The target is a DUF2059 domain-containing protein from Amorphus.

Target sequence: MLCSKWCRIPGAAVAVMLAFAAAPEVHAQSQNSAQQDEDNFSPEHLRAARRTVEAAQVAQSFDEILPTIAEQTQTLFTRSYPSLTAQIEETTTQVAIEMAQRRPQLDMTVEKIWARRFTIEELNQIADFYETPTGEKLAELGPSISALSIGASKQWADAISTEMVEEVRQRLRAQGLPL

Starting minibinder sequence: DDDDDDDDDDDEVLERILKYVKYAVKLLFKLIKRIIKKDKDDDDGDDDTKKKIIKLIDIALKQIPEYILEQLNQ

All structures and effects described here were predicted by a structural model, and none was verified by experiment.

## Mutant 1: Glu15 and Lys26

With aspartate in place of Glu15 and arginine in place of Lys26, the binder was predicted to bind about as strongly as before. Arg26 preserved a salt bridge to target Asp63 but sat near the target's like-charged Arg103, while the shorter Asp15 lost its bridge to target Arg50. The starting design remained the template.

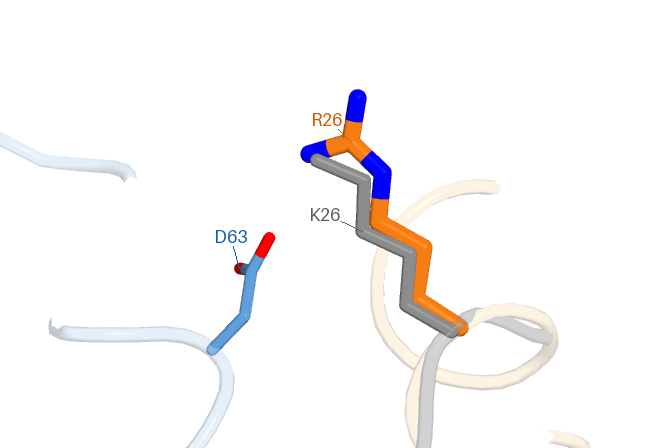
Arginine in place of Lys26 beside target Asp63, with the old side chain gray, the new one orange and the target blue. The close-ups each come from a single predicted structure, whose polar contacts are dashed; only those that persist from model to model count as bonds in the text.

## Mutant 2: Leu27

Valine in place of Leu27 versus the template was a predicted tie, and leucine stayed. Valine still touched target Leu66 and Pro67 but no longer reached Ala96 and Ile97, suggesting that the extra reach was dispensable.

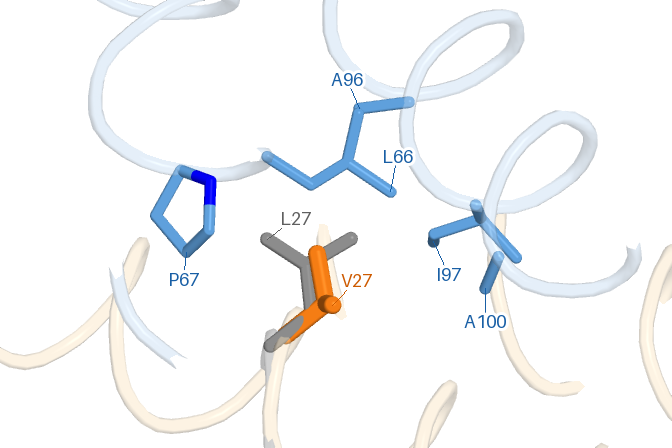
Valine in place of Leu27, with target Leu66, Pro67, Ala96 and Ile97.

## Mutant 3: Lys30

With aspartate in place of Lys30, predicted recognition of the target was poorer. Lysine had lain against target Asp63, Glu64 and Pro67, pairing with Glu64. Aspartate put a negative charge beside that glutamate, probably turning attraction into repulsion. Binder Glu15 also lost its bridge to target Arg50.

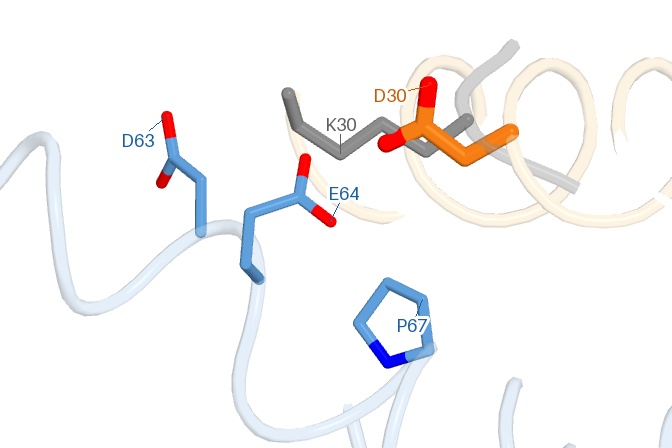
Aspartate in place of Lys30, with target Asp63, Glu64 and Pro67.

## Mutant 4: Tyr23 and Ala24

Tryptophan in place of Tyr23, with valine in place of Ala24, was expected to lower affinity. Tryptophan still rested on target Arg103 and Pro104 but lost tyrosine's hydrogen bond to Asp107. Valine pressed against target Ile97, which alanine had only grazed. Either substitution could have been responsible.

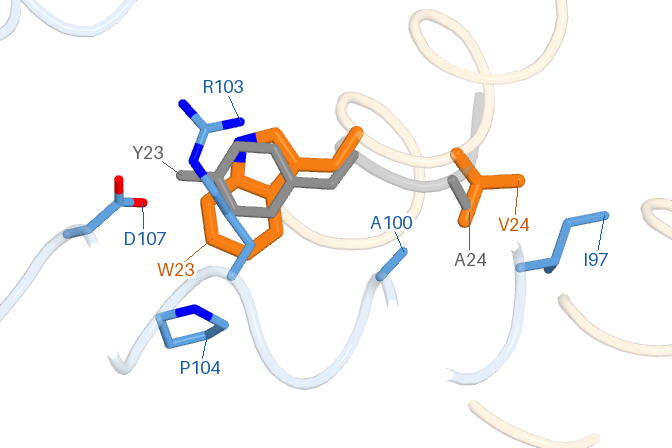
Tryptophan and valine in place of Tyr23 and Ala24, with target Ile97, Arg103, Pro104 and Asp107.

## Mutant 5: Ala24 and Ile64

Leucine in place of Ala24 and phenylalanine in place of Ile64 left a weaker predicted binder. Leucine met target Ile97, while phenylalanine found no lasting partner. The binder shifted, gaining salt bridges to target Arg50, Asp107 and Glu111 but losing some packing against Asp63, Pro67 and Ala96. The added bulk may have unseated it.

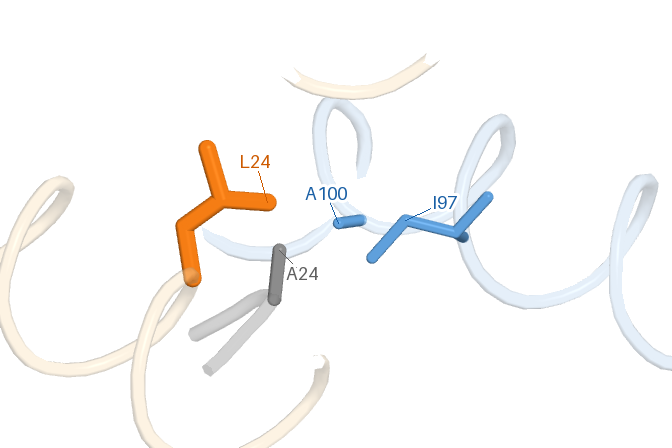
Leucine in place of Ala24, with target Ile97 and Ala100.

## Mutant 6: Leu27 and Leu56

The predicted effect of glutamine in place of Leu27 and phenylalanine in place of Leu56 was much weaker binding, with no reliably modelled complex. Polar glutamine may have suited the greasy patch around target Leu66 poorly, or phenylalanine may have crowded target Thr93, where Leu56 had rested.

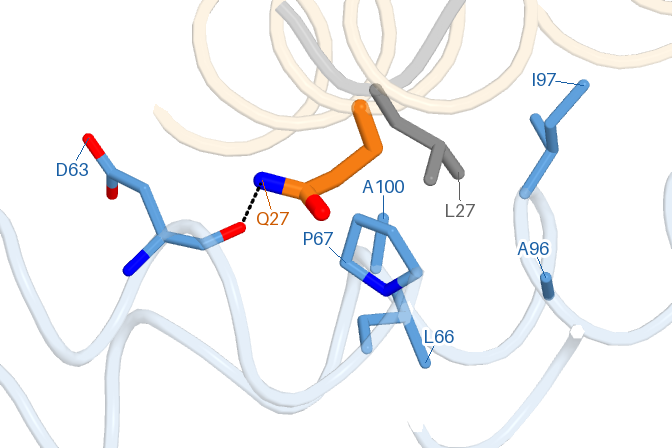
Glutamine in place of Leu27, with target Leu66, Pro67, Ala96 and Ile97.

## Mutant 7: Arg34 and Gln63

With glutamate in place of Arg34 and tyrosine in place of Gln63, the binder was predicted to bind far more weakly, and its placement became uncertain. Arg34 had paired with target Glu64 and Glu71, so reversing its charge plausibly caused repulsion. Tyrosine may also have disrupted glutamine's hydrogen bond to the backbone of target Gln94.

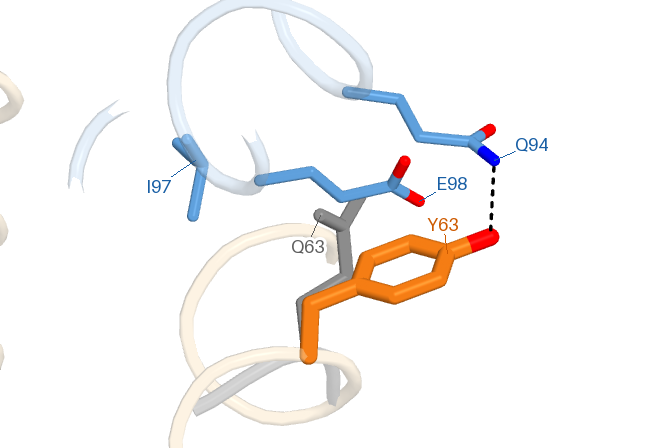
Tyrosine in place of Gln63, with target Gln94, Ile97 and Glu98.

## Mutant 8: Lys30 and Leu56

Against the template, leucine in place of Lys30 with lysine in place of Leu56 had the predicted advantage. Leu30 gave up a salt bridge but still covered target Asp63, Glu64 and Pro67, so positive charge there appeared optional. Lys56 kept contact with target Thr93 and added a hydrogen bond to it, while binder Arg34 gained packing against target Thr68. Neither substitution was tested alone, and both entered the template.

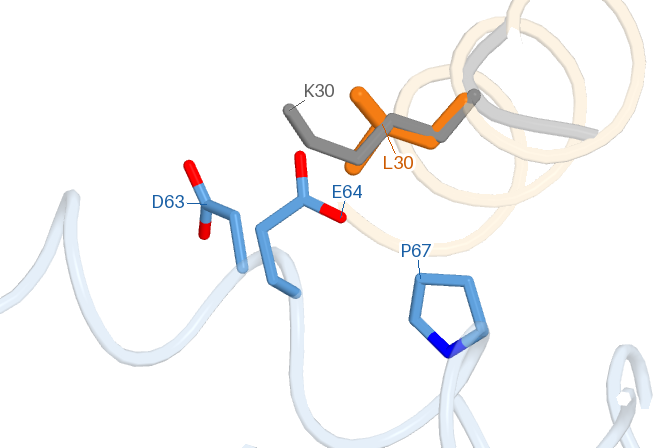
Leucine in place of Lys30, with target Asp63, Glu64 and Pro67.

## Mutant 9: Leu27 and Tyr67

With arginine in place of Leu27 and isoleucine in place of Tyr67, predicted recognition was far poorer, and no dependable arrangement emerged. Burying arginine's charge in leucine's nonpolar site was probably costly, though removing the tyrosine ring from target Gln101 could also have mattered.

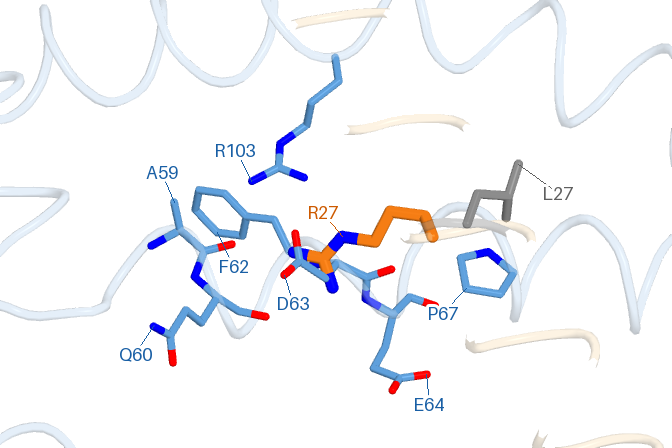
Arginine in place of Leu27, overlaid on the template's pose near target Phe62, Asp63, Glu64 and Pro67.

## Mutant 10: Arg34 and Ile59

Glutamine in place of Arg34, with phenylalanine in place of Ile59, was expected to lower affinity sharply. The binder could not be placed reliably. Neutral glutamine could not reproduce arginine's salt bridges, and phenylalanine may have been too large for isoleucine's seat among target Glu90, Thr93 and Gln94.

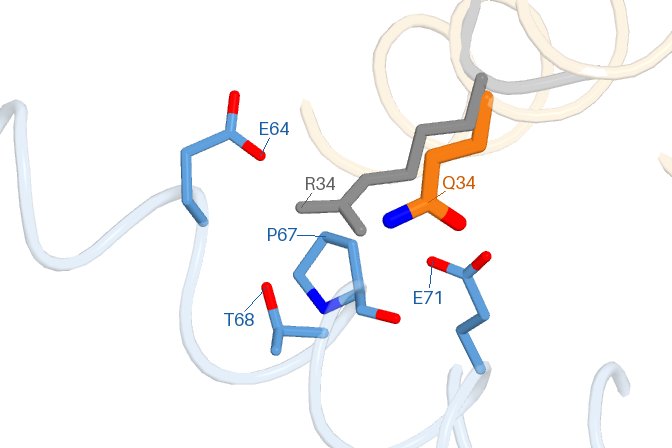
Glutamine in place of Arg34, with target Glu64, Pro67, Thr68 and Glu71.

## Mutant 11: Lys52

Arginine in place of Lys52 made a stronger predicted binder and joined the template. This second-helix position already formed a salt bridge with target Glu89. Arginine kept it and also lay against the glutamate, so its broader charged tip probably made a closer fit.

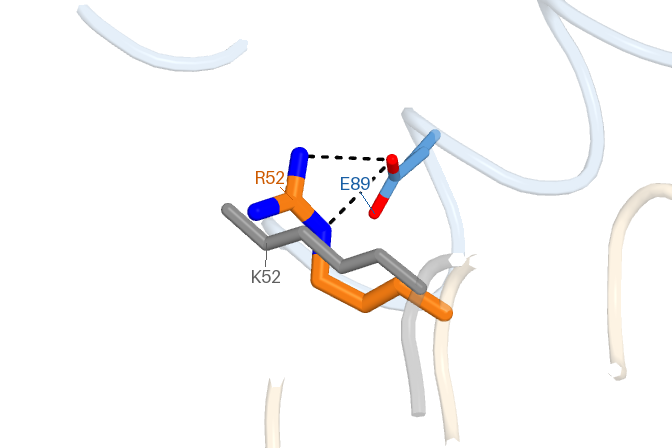
Arginine in place of Lys52, with target Glu89.

## Mutant 12: Gln63

The computed effect of glutamate in place of Gln63 was far weaker binding, without a trustworthy modelled complex. Glutamine had touched target Gln94 and Ile97 and hydrogen-bonded to the Gln94 backbone. Glutamate has nearly the same shape but cannot donate that bond, and its charge may have clashed with nearby target Glu98.

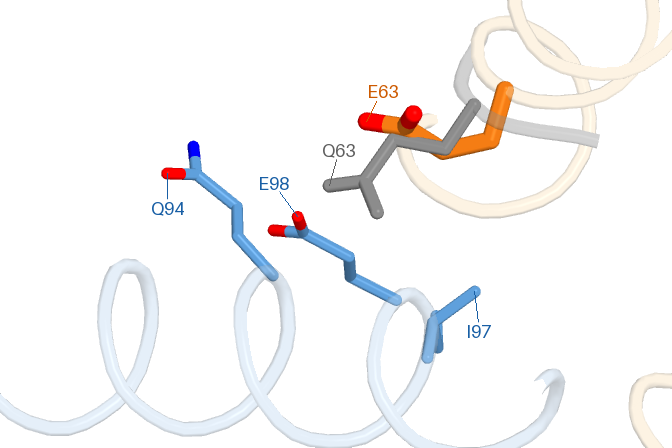
Glutamate in place of Gln63, overlaid on the template's pose near target Gln94, Ile97 and Glu98.

## Mutant 13: Glu12 and Leu27

With lysine in place of Glu12 and valine in place of Leu27, the binder was predicted to bind about as strongly as before. Neither residue at position 12 engaged the target consistently, and valine again held target Leu66 and Pro67. The template was unchanged.

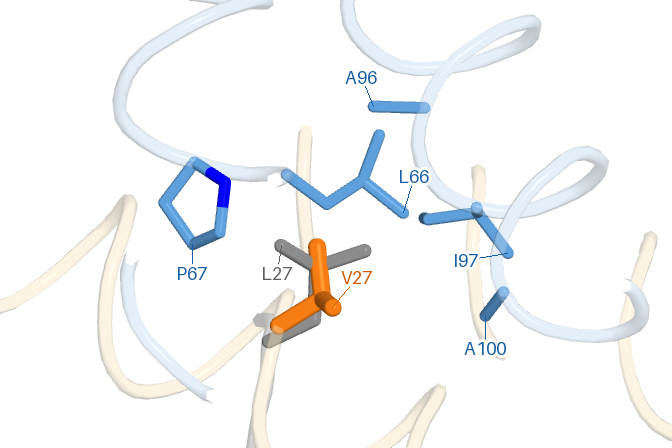
Valine in place of Leu27, near target Leu66, Pro67, Ala96 and Ile97.

## Mutant 14: Leu27

Valine in place of Leu27, on its own, roughly tied with the template in predicted binding and was not kept. Losing contact with target Ala96 and Ile97 again cost little, which suggested that Lys12 had not been masking a penalty.

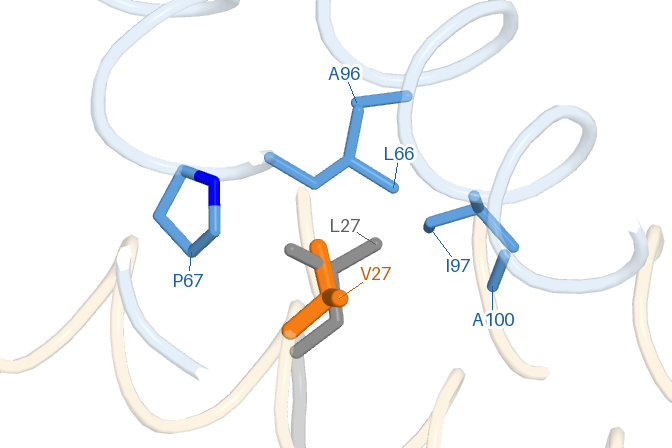
Valine in place of Leu27, among target Leu66, Pro67, Ala96 and Ile97.

## Mutant 15: Leu27 and Ile59

With isoleucine in place of Leu27 and asparagine in place of Ile59, predicted recognition was much poorer. Ile27 touched target Leu66, Pro67 and Ala100, but Asn59 lost target Thr93 and Gln94 and only brushed Glu90. Binder Tyr23 lost a hydrogen bond to the target backbone at Asp63, while binder Arg34 gained one at Pro67. Since position 27 had tolerated valine, asparagine seemed the likelier cause, though it was not tested alone.

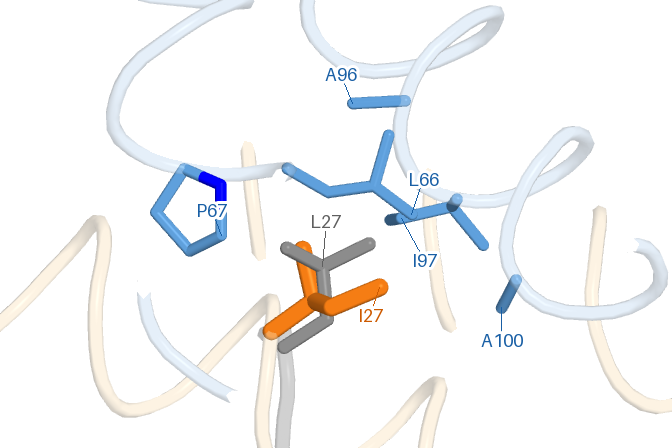
Isoleucine in place of Leu27, with target Leu66, Pro67 and Ala100.

## Mutant 16: Lys38 and Tyr67

Arginine in place of Lys38, with histidine in place of Tyr67, was expected to lower affinity. Arginine kept the salt bridge to target Glu71 and added packing, and histidine still met target Gln101. These contacts did not explain the decline.

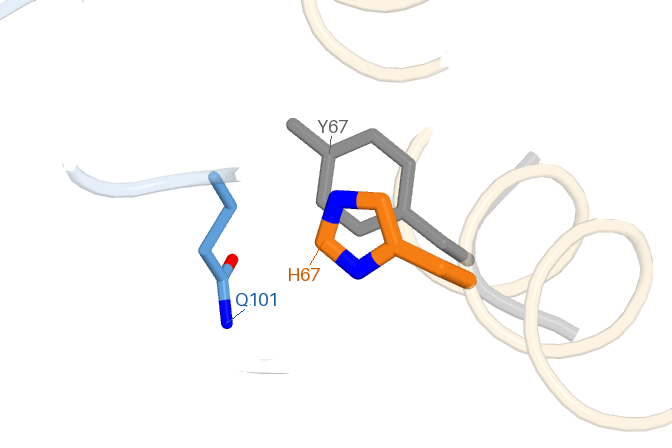
Histidine in place of Tyr67, with target Gln101.

## Mutant 17: Asp10

Leucine in place of Asp10 left a far weaker predicted binder with no clear position on the target. Asp10 had made no stable contact with the target, so the interface offered no explanation.

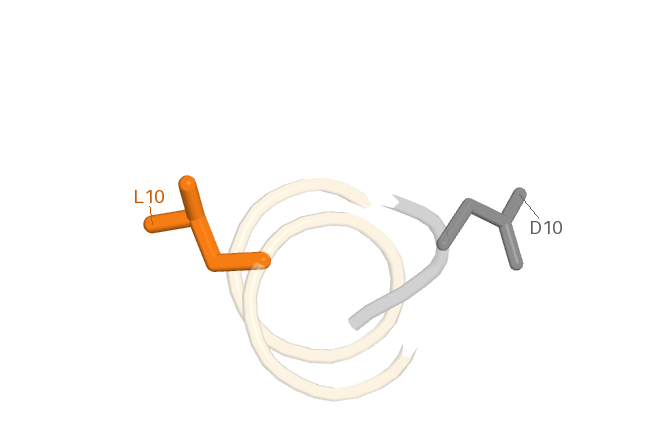
Leucine in place of Asp10, overlaid on the template's pose with no target residue nearby.

## Mutant 18: Ile35 and Ile54

Leucine in place of Ile35 and glutamine in place of Ile54 left predicted binding about the same. Position 35 only skimmed target Glu89 before and after, and position 54 had no regular target partner. Neither substitution was kept.

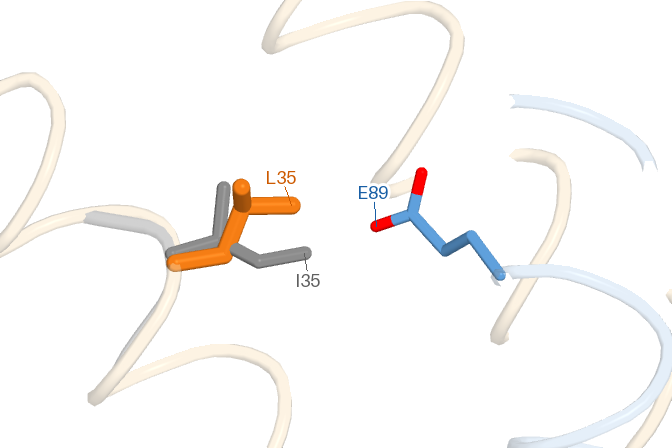
Leucine in place of Ile35, with target Glu89.

## The resulting design

The best design carried leucine in place of Lys30, arginine in place of Lys52 and lysine in place of Leu56. Its predicted binding was far better than the starting design's, and its interface was modelled with confidence.

Final sequence: DDDDDDDDDDDEVLERILKYVKYAVKLLFLLIKRIIKKDKDDDDGDDDTKKRIIKKIDIALKQIPEYILEQLNQ

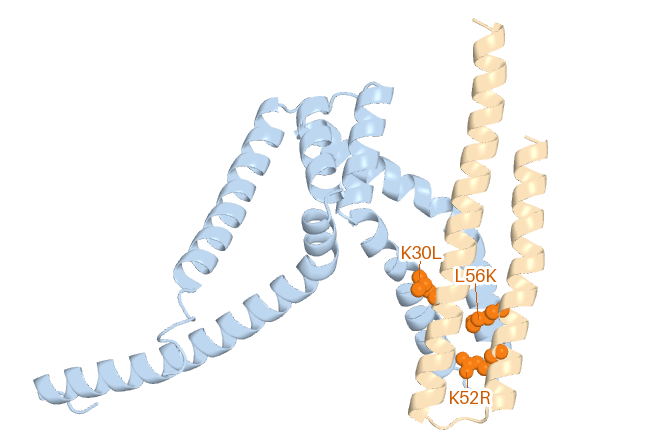
The final complex, with the target pale blue, the binder pale orange and the substituted side chains as orange spheres.

The predictions favored a nonpolar center bordered by positive charges. On the binder's first helix, leucine or valine at position 27 covered target Leu66 and Pro67, supported by binder Leu30 and Leu31. Binder Tyr20 and Tyr23 added packing and hydrogen bonds to the target backbone. Around them, binder Lys26 paired with target Asp63, Arg34 with target Glu64 and Glu71, and Lys38 with target Glu71.

On the second helix, the predictions favored Arg52 and Lys56, both bridging to target Glu89 in the final complex, along with nonpolar Ile59 against target Thr93, the neutral hydrogen-bond donor Gln63 at target Gln94, and Tyr67 against target Gln101.

The clearest things to avoid were acidic side chains at binder positions 30 and 63 and, for unexplained reasons, leucine at 10. Paired substitutions argued less directly against polar or charged residues at 27, extra bulk at 24, and replacing Tyr23, Arg34, Ile59 or Tyr67.